User: The target is molybdopterin synthase sulfur carrier subunit.

Target sequence: MHVVVKLFAQYREGRFKVEERNYAIGTTAQMVIDLLELESVSPLGVLMVNNKHVEPSYCLQEGDVIALFPKVGGG

Starting antibody Fv, numbered sequentially along the heavy (H:) and light (L:) chains: VH: EVQLVQSGGGLVQPGRSLRLSCTASGFTSSNNAYSWVRQAPGKGLEWVGFIVSQSNGGTTEYAASVKGRFTISRDDSKSIAYLQMNSLKTEDTAVYYCTRDDKGLEYWGQGTLVTVSS VL: DVVMTQSPLSLPVTPGEPASISCRSSQSFVDGDGYSSLDWYLQKPGQSPQLLIYLVSERVSGVPDRFSGSGSGTDFTLKISRVEAEDVGVYYCMQETLSGIITFGPGTKVDIK

Here is the predicted structure of the unmutated complex.
Amino acid sequence: MHVVVKLFAQYREGRFKVEERNYAIGTTAQMVIDLLELESVSPLGVLMVNNKHVEPSYCLQEGDVIALFPKVGGG
Amino acid sequence: EVQLVQSGGGLVQPGRSLRLSCTASGFTSSNNAYSWVRQAPGKGLEWVGFIVSQSNGGTTEYAASVKGRFTISRDDSKSIAYLQMNSLKTEDTAVYYCTRDDKGLEYWGQGTLVTVSS
Amino acid sequence: DVVMTQSPLSLPVTPGEPASISCRSSQSFVDGDGYSSLDWYLQKPGQSPQLLIYLVSERVSGVPDRFSGSGSGTDFTLKISRVEAEDVGVYYCMQETLSGIITFGPGTKVDIK
């Protein structure tokens, strides 16, 4: 199952800006977050699939574009 | 110390080609994207395009104003990014910056002037 | 296509006083949540641009806390609580789309009057 993964801000450090990845059928958005170890860097701020907000339990589909933003702190 | 050092600019006639280079040093990872940003004399910043790392597939994207004429490439074994500019026009006259994308465009080269004039 | 605007385009300031720069995008990057890939850059006279703030409000390490960013949707603001002489230059906002397309605002020139 092919999914385009887009990372923003500090999630990019040591990783990538945009990458196509191949995930097993049944992979959820939370599993992608865990595999990339994003929450060890910063808490998740925004999770979107195909430009729409989804729950972390959302099951990814072939051709999905997932976008992951860290939580911003107060300025 | 982290640096982006640029070379390859100059004066060229319309319709000709020029290649810019950007050499990175002091970075601990080669996974970051490079962007090119230009600034016409007395004008604002204009994004030109990006290239992701070779390990991430080397994908490129370009601004509409340069698409089809400019090509971004990189050689991660040498820590160099390139901007190949073909079919140059007078409106391409600008200082060209290379950047490395991290928390945004965090690292910038010194800029290279390209002048396209008859 | 995304169009970015800034106001004012020229901002004369007195040292020690506050300054405020507005940025507006023709398109919201992320509807409803207020999250945006919105950065602020400063280009001091004769220098390359430098990143000040990313993700609307996050200061880069080493940027003084007199700089703050705020906003959501299509409307964003950079504030300098007390302007110093070293703050002169042109300030650009920038938005990145989900596809990675980058658009800069036209710039705001901050100068000492």

Expert: All structures and binding changes here are computed predictions, not measurements.

User: Is it an upgrade or a downgrade to put glutamate in place of H:Asp101, tyrosine in place of H:Lys103, phenylalanine in place of L:Tyr35 and glutamate in place of L:Ser37?

Expert: A predicted downgrade. Neither the start nor this CDR-H3 and CDR-L1 variant docks convincingly, so contacts cannot explain it.

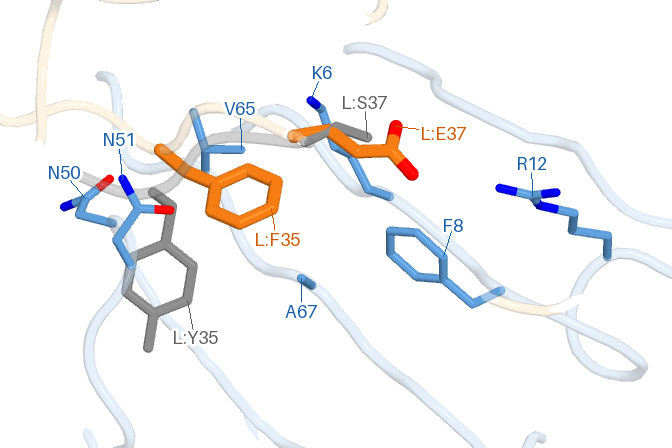
L:Phe35 and L:Glu37 near target Lys6, Phe8 and Arg12, with the old binder overlaid; old side chains are gray, new ones orange and target residues blue. The close-ups each come from a single predicted structure, whose polar contacts are dashed; the description keeps to bonds found in a majority of the models.

User: Any benefit from tyrosine in place of H:Asp101 alone?

Expert: None; it is a predicted liability. The binding position stays uncertain, as does the reason.

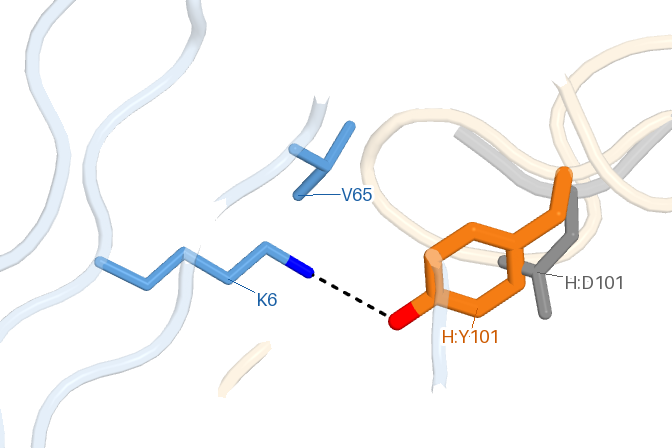
H:Tyr101 near target Lys6 and Val65, with the old binder overlaid.

User: Does binding improve with glutamate in place of H:Ala33, asparagine in place of L:Asp33, phenylalanine in place of L:Tyr35 and glutamate in place of L:Ser37?

Expert: No, it is predicted to worsen, again without a reliable structure to interpret. The start remains the running best.

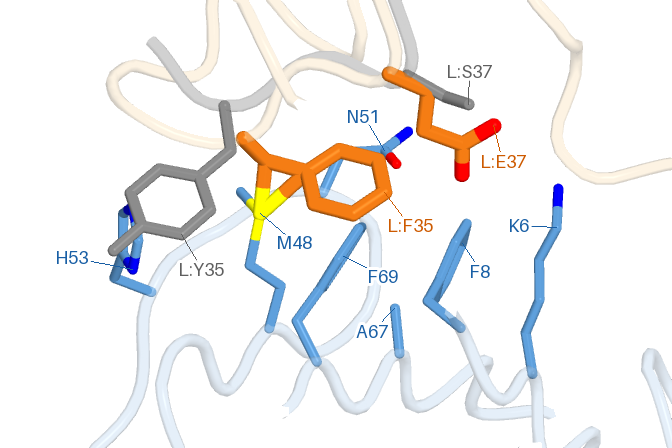
L:Phe35 and L:Glu37 near target Phe8, Met48 and Phe69, with the old binder overlaid.

User: Do phenylalanine in place of L:Tyr35 and threonine in place of L:Ser37 make a better binder?

Expert: Yes, in the model, and this becomes the running best. A defined interface appears: L:Phe35 lies against the target's Val46, Phe69 and Val72, and L:Thr37 against its Phe8 and Phe69. Dropping a hydroxyl and adding a methyl plausibly suit this hydrophobic patch, which might also disfavor the earlier glutamate. Neither substitution is tested alone.

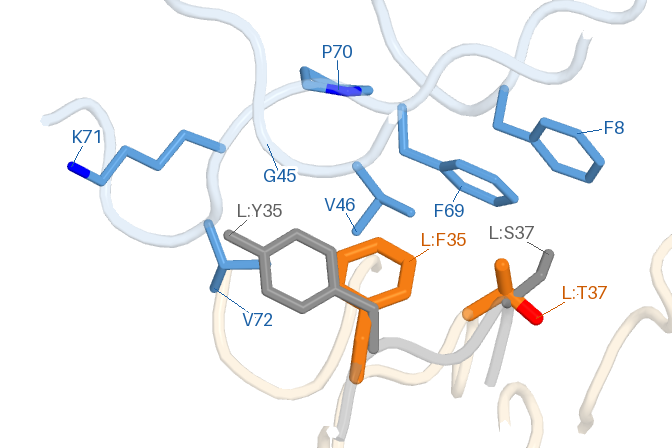
L:Phe35 and L:Thr37 with target Phe8, Val46, Phe69 and Val72.

User: Does binding get worse or better with leucine in place of L:Gly100?

Expert: Far better, the predictions say, so it is carried forward. This CDR-L3 glycine makes no lasting contact, whereas leucine nestles against target Lys6, Phe8, Lys17 and Val18, apparently filling an empty space. CDR-H2 engages too: H:Phe50 and H:Thr59 meet target Val18, and H:Asn56 hydrogen-bonds to target Glu19.

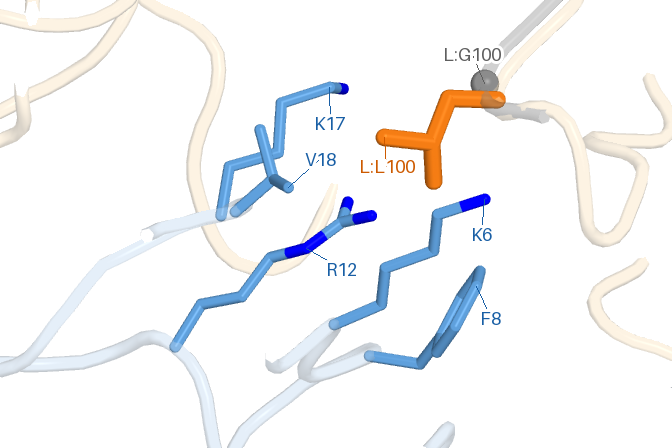
L:Leu100 with target Lys6, Phe8, Lys17 and Val18.

User: Judge phenylalanine in place of L:Thr37 with aspartate in place of L:Leu100: does binding drop?

Expert: Yes, predicted binding drops steeply. L:Phe37 keeps threonine's partners. L:Asp100 forms a salt bridge with target Lys6 but leaves Phe8, Lys17 and Val18, and the new CDR-H2 contacts vanish. The ion pair probably cannot repay the lost packing, though the bulkier L:Phe37 may share the blame.

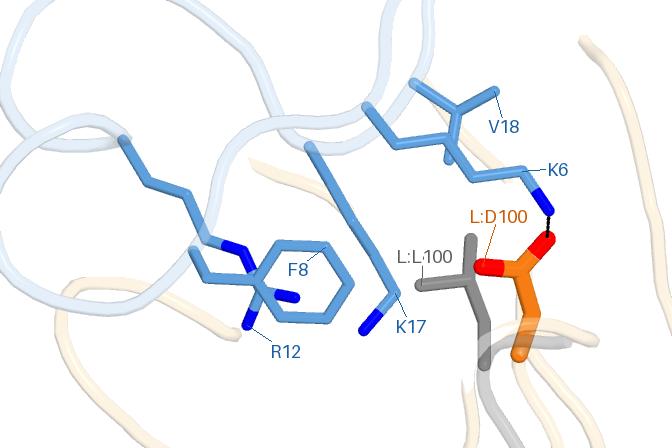
L:Asp100 with target Lys6, Phe8, Lys17 and Val18.

User: Is isoleucine in place of L:Leu100 an upgrade or a downgrade?

Expert: A large predicted downgrade. Isoleucine still touches target Lys6, Phe8 and Lys17 but misses Val18. H:Thr59 also loses Val18, and H:Asp102 loses its backbone hydrogen bond to target Arg12. Isoleucine branches closer to the backbone than leucine, so shape seems to matter as well as hydrophobicity.

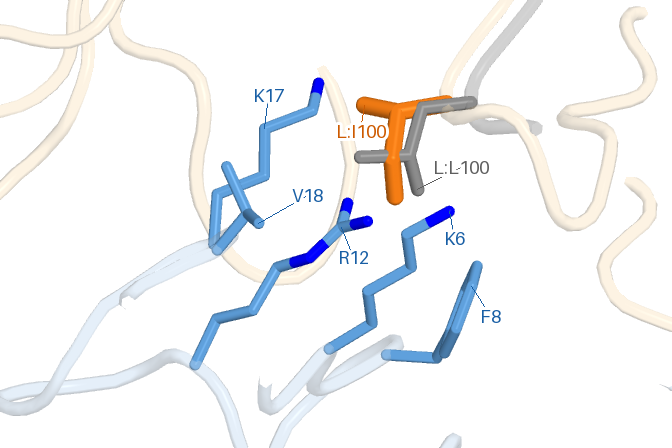
L:Ile100 with target Lys6, Phe8, Lys17 and Val18.

User: Any benefit from phenylalanine in place of H:Asp102?

Expert: No predicted benefit, no harm, and the running best stands. The aspartate bonds to target Arg12 through the backbone but sits against the like-charged Glu13. Phenylalanine only grazes target Ala9 and Arg12, while L:Phe35 picks up target Pro70. Relieved repulsion may offset the lost bond.

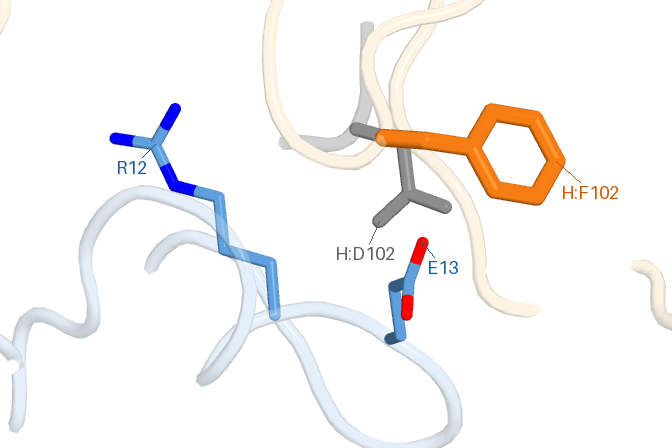
H:Phe102 with target Arg12 and Glu13.

User: Does binding improve with glutamate in place of H:Asp101, phenylalanine in place of H:Lys103, asparagine in place of L:Asp33 and isoleucine in place of L:Thr37?

Expert: No, it is expected to weaken. H:Glu101 keeps the salt bridge to target Lys17 and adds one to Arg12, and L:Ile37 keeps threonine's partners. But H:Phe103 gives up lysine's salt bridge to target Glu13, L:Asn33 loses a faint touch on target His53, and H:Asp102's backbone bond disappears. The missing Glu13 pairing is a plausible cause, though not isolated.

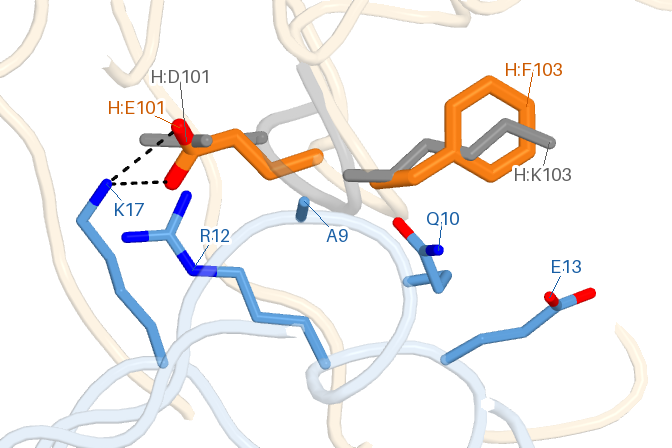
H:Phe103 and H:Glu101 with target Ala9, Arg12, Glu13 and Lys17.

User: Do leucine in place of H:Asp101, asparagine in place of both L:Phe29 and L:Val30, and leucine in place of L:Glu96 make a better binder?

Expert: No, a far worse one in the model, which can no longer place it reliably. H:Asp101 and L:Glu96 both pair with target Lys17, and L:Glu96 also with Arg12; leucine cannot do this. L:Phe29 and L:Val30 cover target Phe69 and Met48, which polar asparagine probably suits less. Any of these losses could contribute.

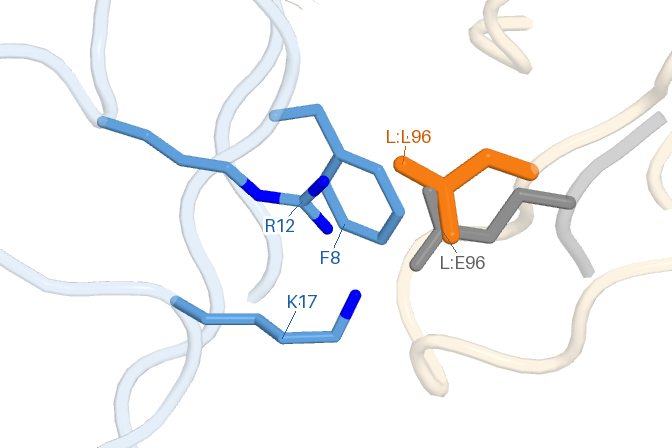
L:Leu96, overlaid on the earlier pose, with target Phe8, Arg12 and Lys17.

User: Is binding worse or better with valine in place of L:Leu98?

Expert: Better, by prediction, making this the running best. The smaller CDR-L3 residue keeps the backbone hydrogen bond to target Lys6 and the contact with Phe69, but releases Met48 and Asn51. L:Val30 also leaves Met48, while H:Val52 reaches target Lys17. The antibody may seat more comfortably, though the contacts do not clearly explain the gain.

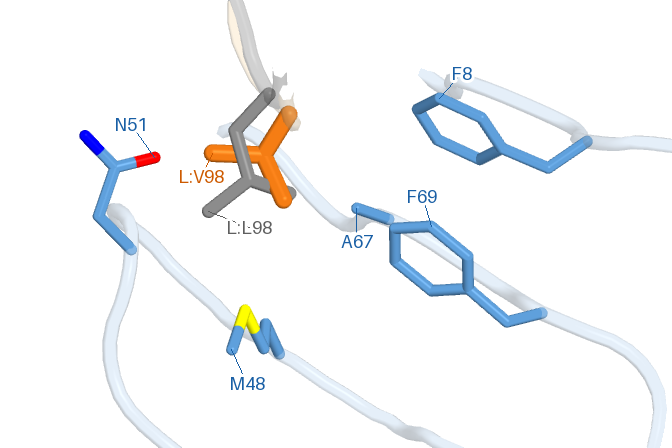
L:Val98 with target Met48, Asn51 and Phe69.

User: Judge arginine in place of H:Lys103: does binding drop?

Expert: No, predicted binding holds about steady, so lysine stays. Both rest against target Ala9 and Glu13 and form a salt bridge with Glu13, suggesting either positive side chain serves.

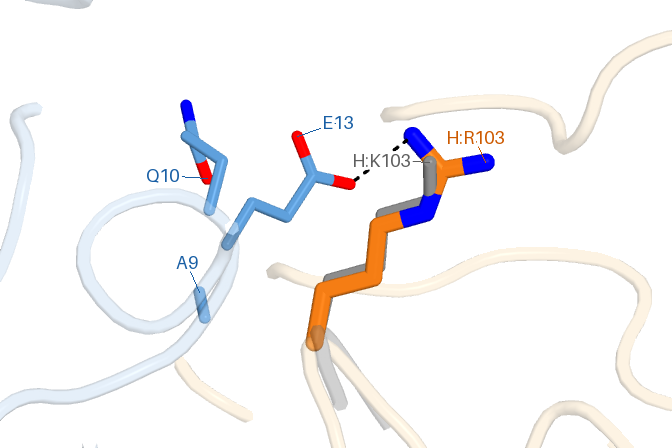
H:Arg103 with target Ala9, Gln10 and Glu13.

User: Upgrade or downgrade: phenylalanine in place of H:Ser35, methionine in place of H:Asn56, glycine in place of L:Ser36 and tryptophan in place of L:Val98?

Expert: A large predicted downgrade, with no dependable docking. Methionine cannot reproduce H:Asn56's hydrogen bond to target Glu19, and tryptophan may crowd the spot beside target Phe69 where valine outdoes leucine. The serines have little or no target contact, but replacing them could disturb the loops. The cause remains unresolved.

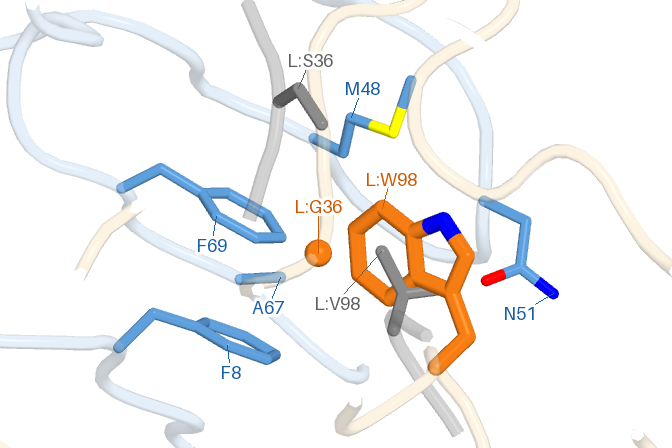
L:Trp98 and L:Gly36 with target Phe8, Met48, Asn51 and Phe69.

User: Any benefit from arginine in place of H:Lys103, aspartate in place of H:Glu106, isoleucine in place of L:Val56 and aspartate in place of L:Thr97?

Expert: Yes, a predicted benefit, and all four join the running best. Little changes locally: H:Arg103 still pairs with target Glu13, H:Asp106 stays off the target, L:Ile56 still meets target Val72, and L:Asp97 only brushes target Phe8. H:Ala33 newly contacts target Lys17. Arginine alone is neutral, so the gain presumably involves the others, but the contacts do not say which.

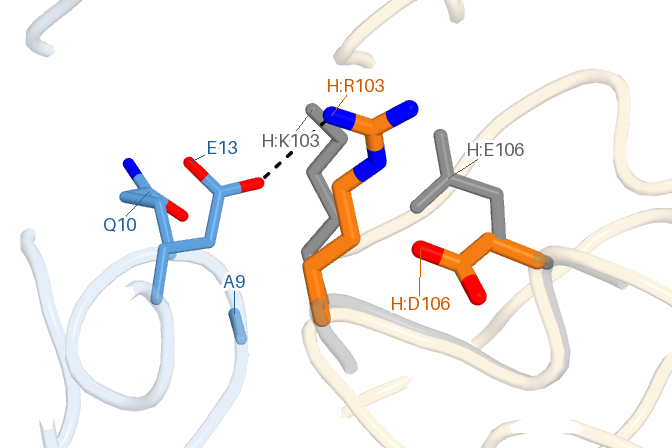
H:Arg103 and H:Asp106, with target Ala9, Gln10 and Glu13.

User: Does binding improve with valine in place of H:Ala33, lysine in place of H:Phe50, serine in place of L:Asp33 and threonine in place of L:Phe35?

Expert: No, computed binding is far worse, and the pose becomes uncertain. Two aromatic contacts are removed: H:Phe50 on target Lys17 and Val18, and L:Phe35 on target Val46 and Phe69. The new lysine might also repel Lys17. H:Ala33 and L:Asp33 touch target Lys17 and His53 respectively, so they could matter too.

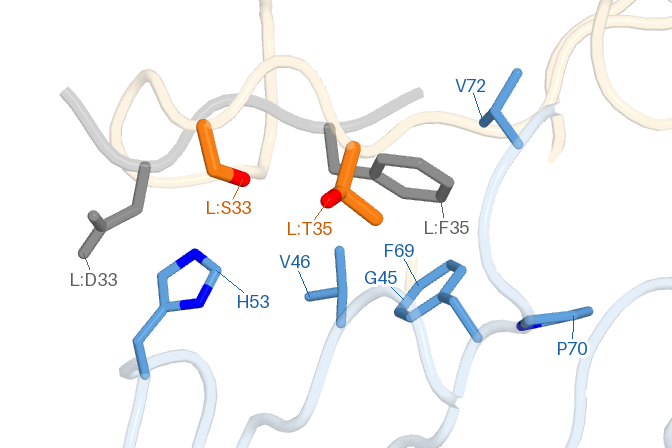
L:Thr35 and L:Ser33, overlaid on the earlier pose, with target Val46, His53 and Phe69.

User: Do tyrosine in place of H:Asn56, isoleucine in place of L:Thr37, methionine in place of L:Leu55 and glutamate in place of L:Asp97 make a better binder?

Expert: No, a much worse one, as modelled. The light-chain substitutions keep their partners, but H:Tyr56 loses the hydrogen bond to target Glu19 and finds no replacement. H:Thr59 leaves target Val18 and L:Tyr54 leaves target Ala9, while H:Val52 gains Val18 and L:Phe29 gains target Phe69. The lost bond is the likeliest suspect, without being isolated.

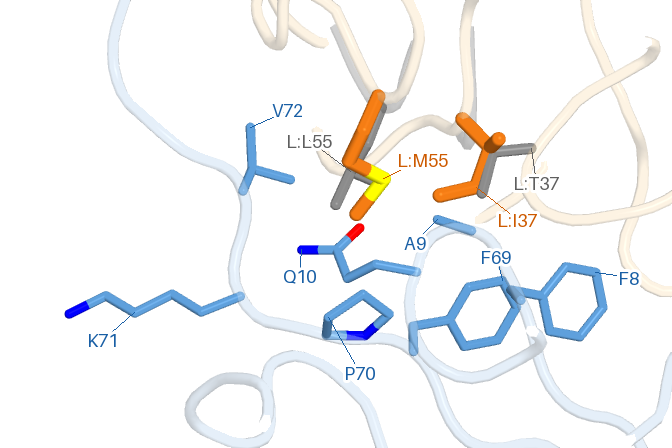
L:Met55 and L:Ile37 with target Phe8, Ala9, Phe69, Pro70 and Val72.

User: Which design is best overall?

Expert: The one from the round introducing L:Ile56, with a confident modelled interface and far better predicted binding than the start. It carries H:Arg103, H:Asp106, L:Phe35, L:Thr37, L:Ile56, L:Asp97, L:Val98 and L:Leu100.

Its sequence: VH: EVQLVQSGGGLVQPGRSLRLSCTASGFTSSNNAYSWVRQAPGKGLEWVGFIVSQSNGGTTEYAASVKGRFTISRDDSKSIAYLQMNSLKTEDTAVYYCTRDDRGLDYWGQGTLVTVSS VL: DVVMTQSPLSLPVTPGEPASISCRSSQSFVDGDGFSTLDWYLQKPGQSPQLLIYLISERVSGVPDRFSGSGSGTDFTLKISRVEAEDVGVYYCMQEDVSLIITFGPGTKVDIK

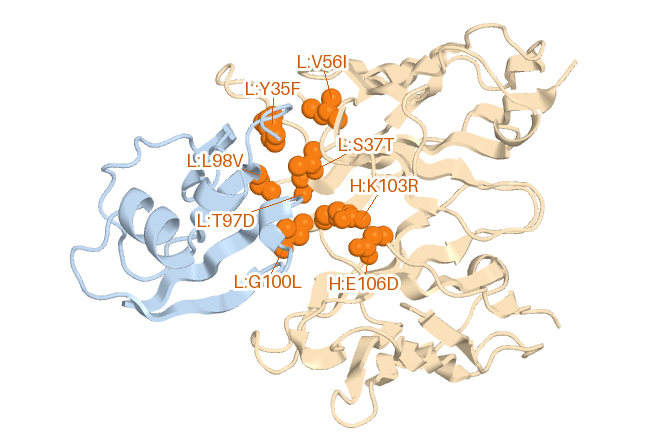
The final complex, target pale blue and binder pale orange, with side chains that differ from the start as orange spheres.

User: What does this target want from a binder?

Expert: The predictions favor well-fitted hydrophobic packing. Leucine at L:100, against target Lys6, Phe8, Lys17 and Val18, has the clearest support. L:Phe35, L:Thr37 and compact L:Val98 surround target Phe69, L:Leu55 and L:Ile56 meet target Val72, and H:Phe50 covers target Lys17 and Val18.

Around these, they favor matched polar partners: acids at H:101 and L:96 for target Arg12 and Lys17, lysine or arginine at H:103 for target Glu13, and asparagine at H:56 for target Glu19.

Avoid glycine or isoleucine at L:100. On weaker evidence from combined substitutions, also avoid aspartate there, bulk at L:98, polar replacements for the contacting phenylalanines, and hydrophobic replacements for those charged or hydrogen-bonding partners.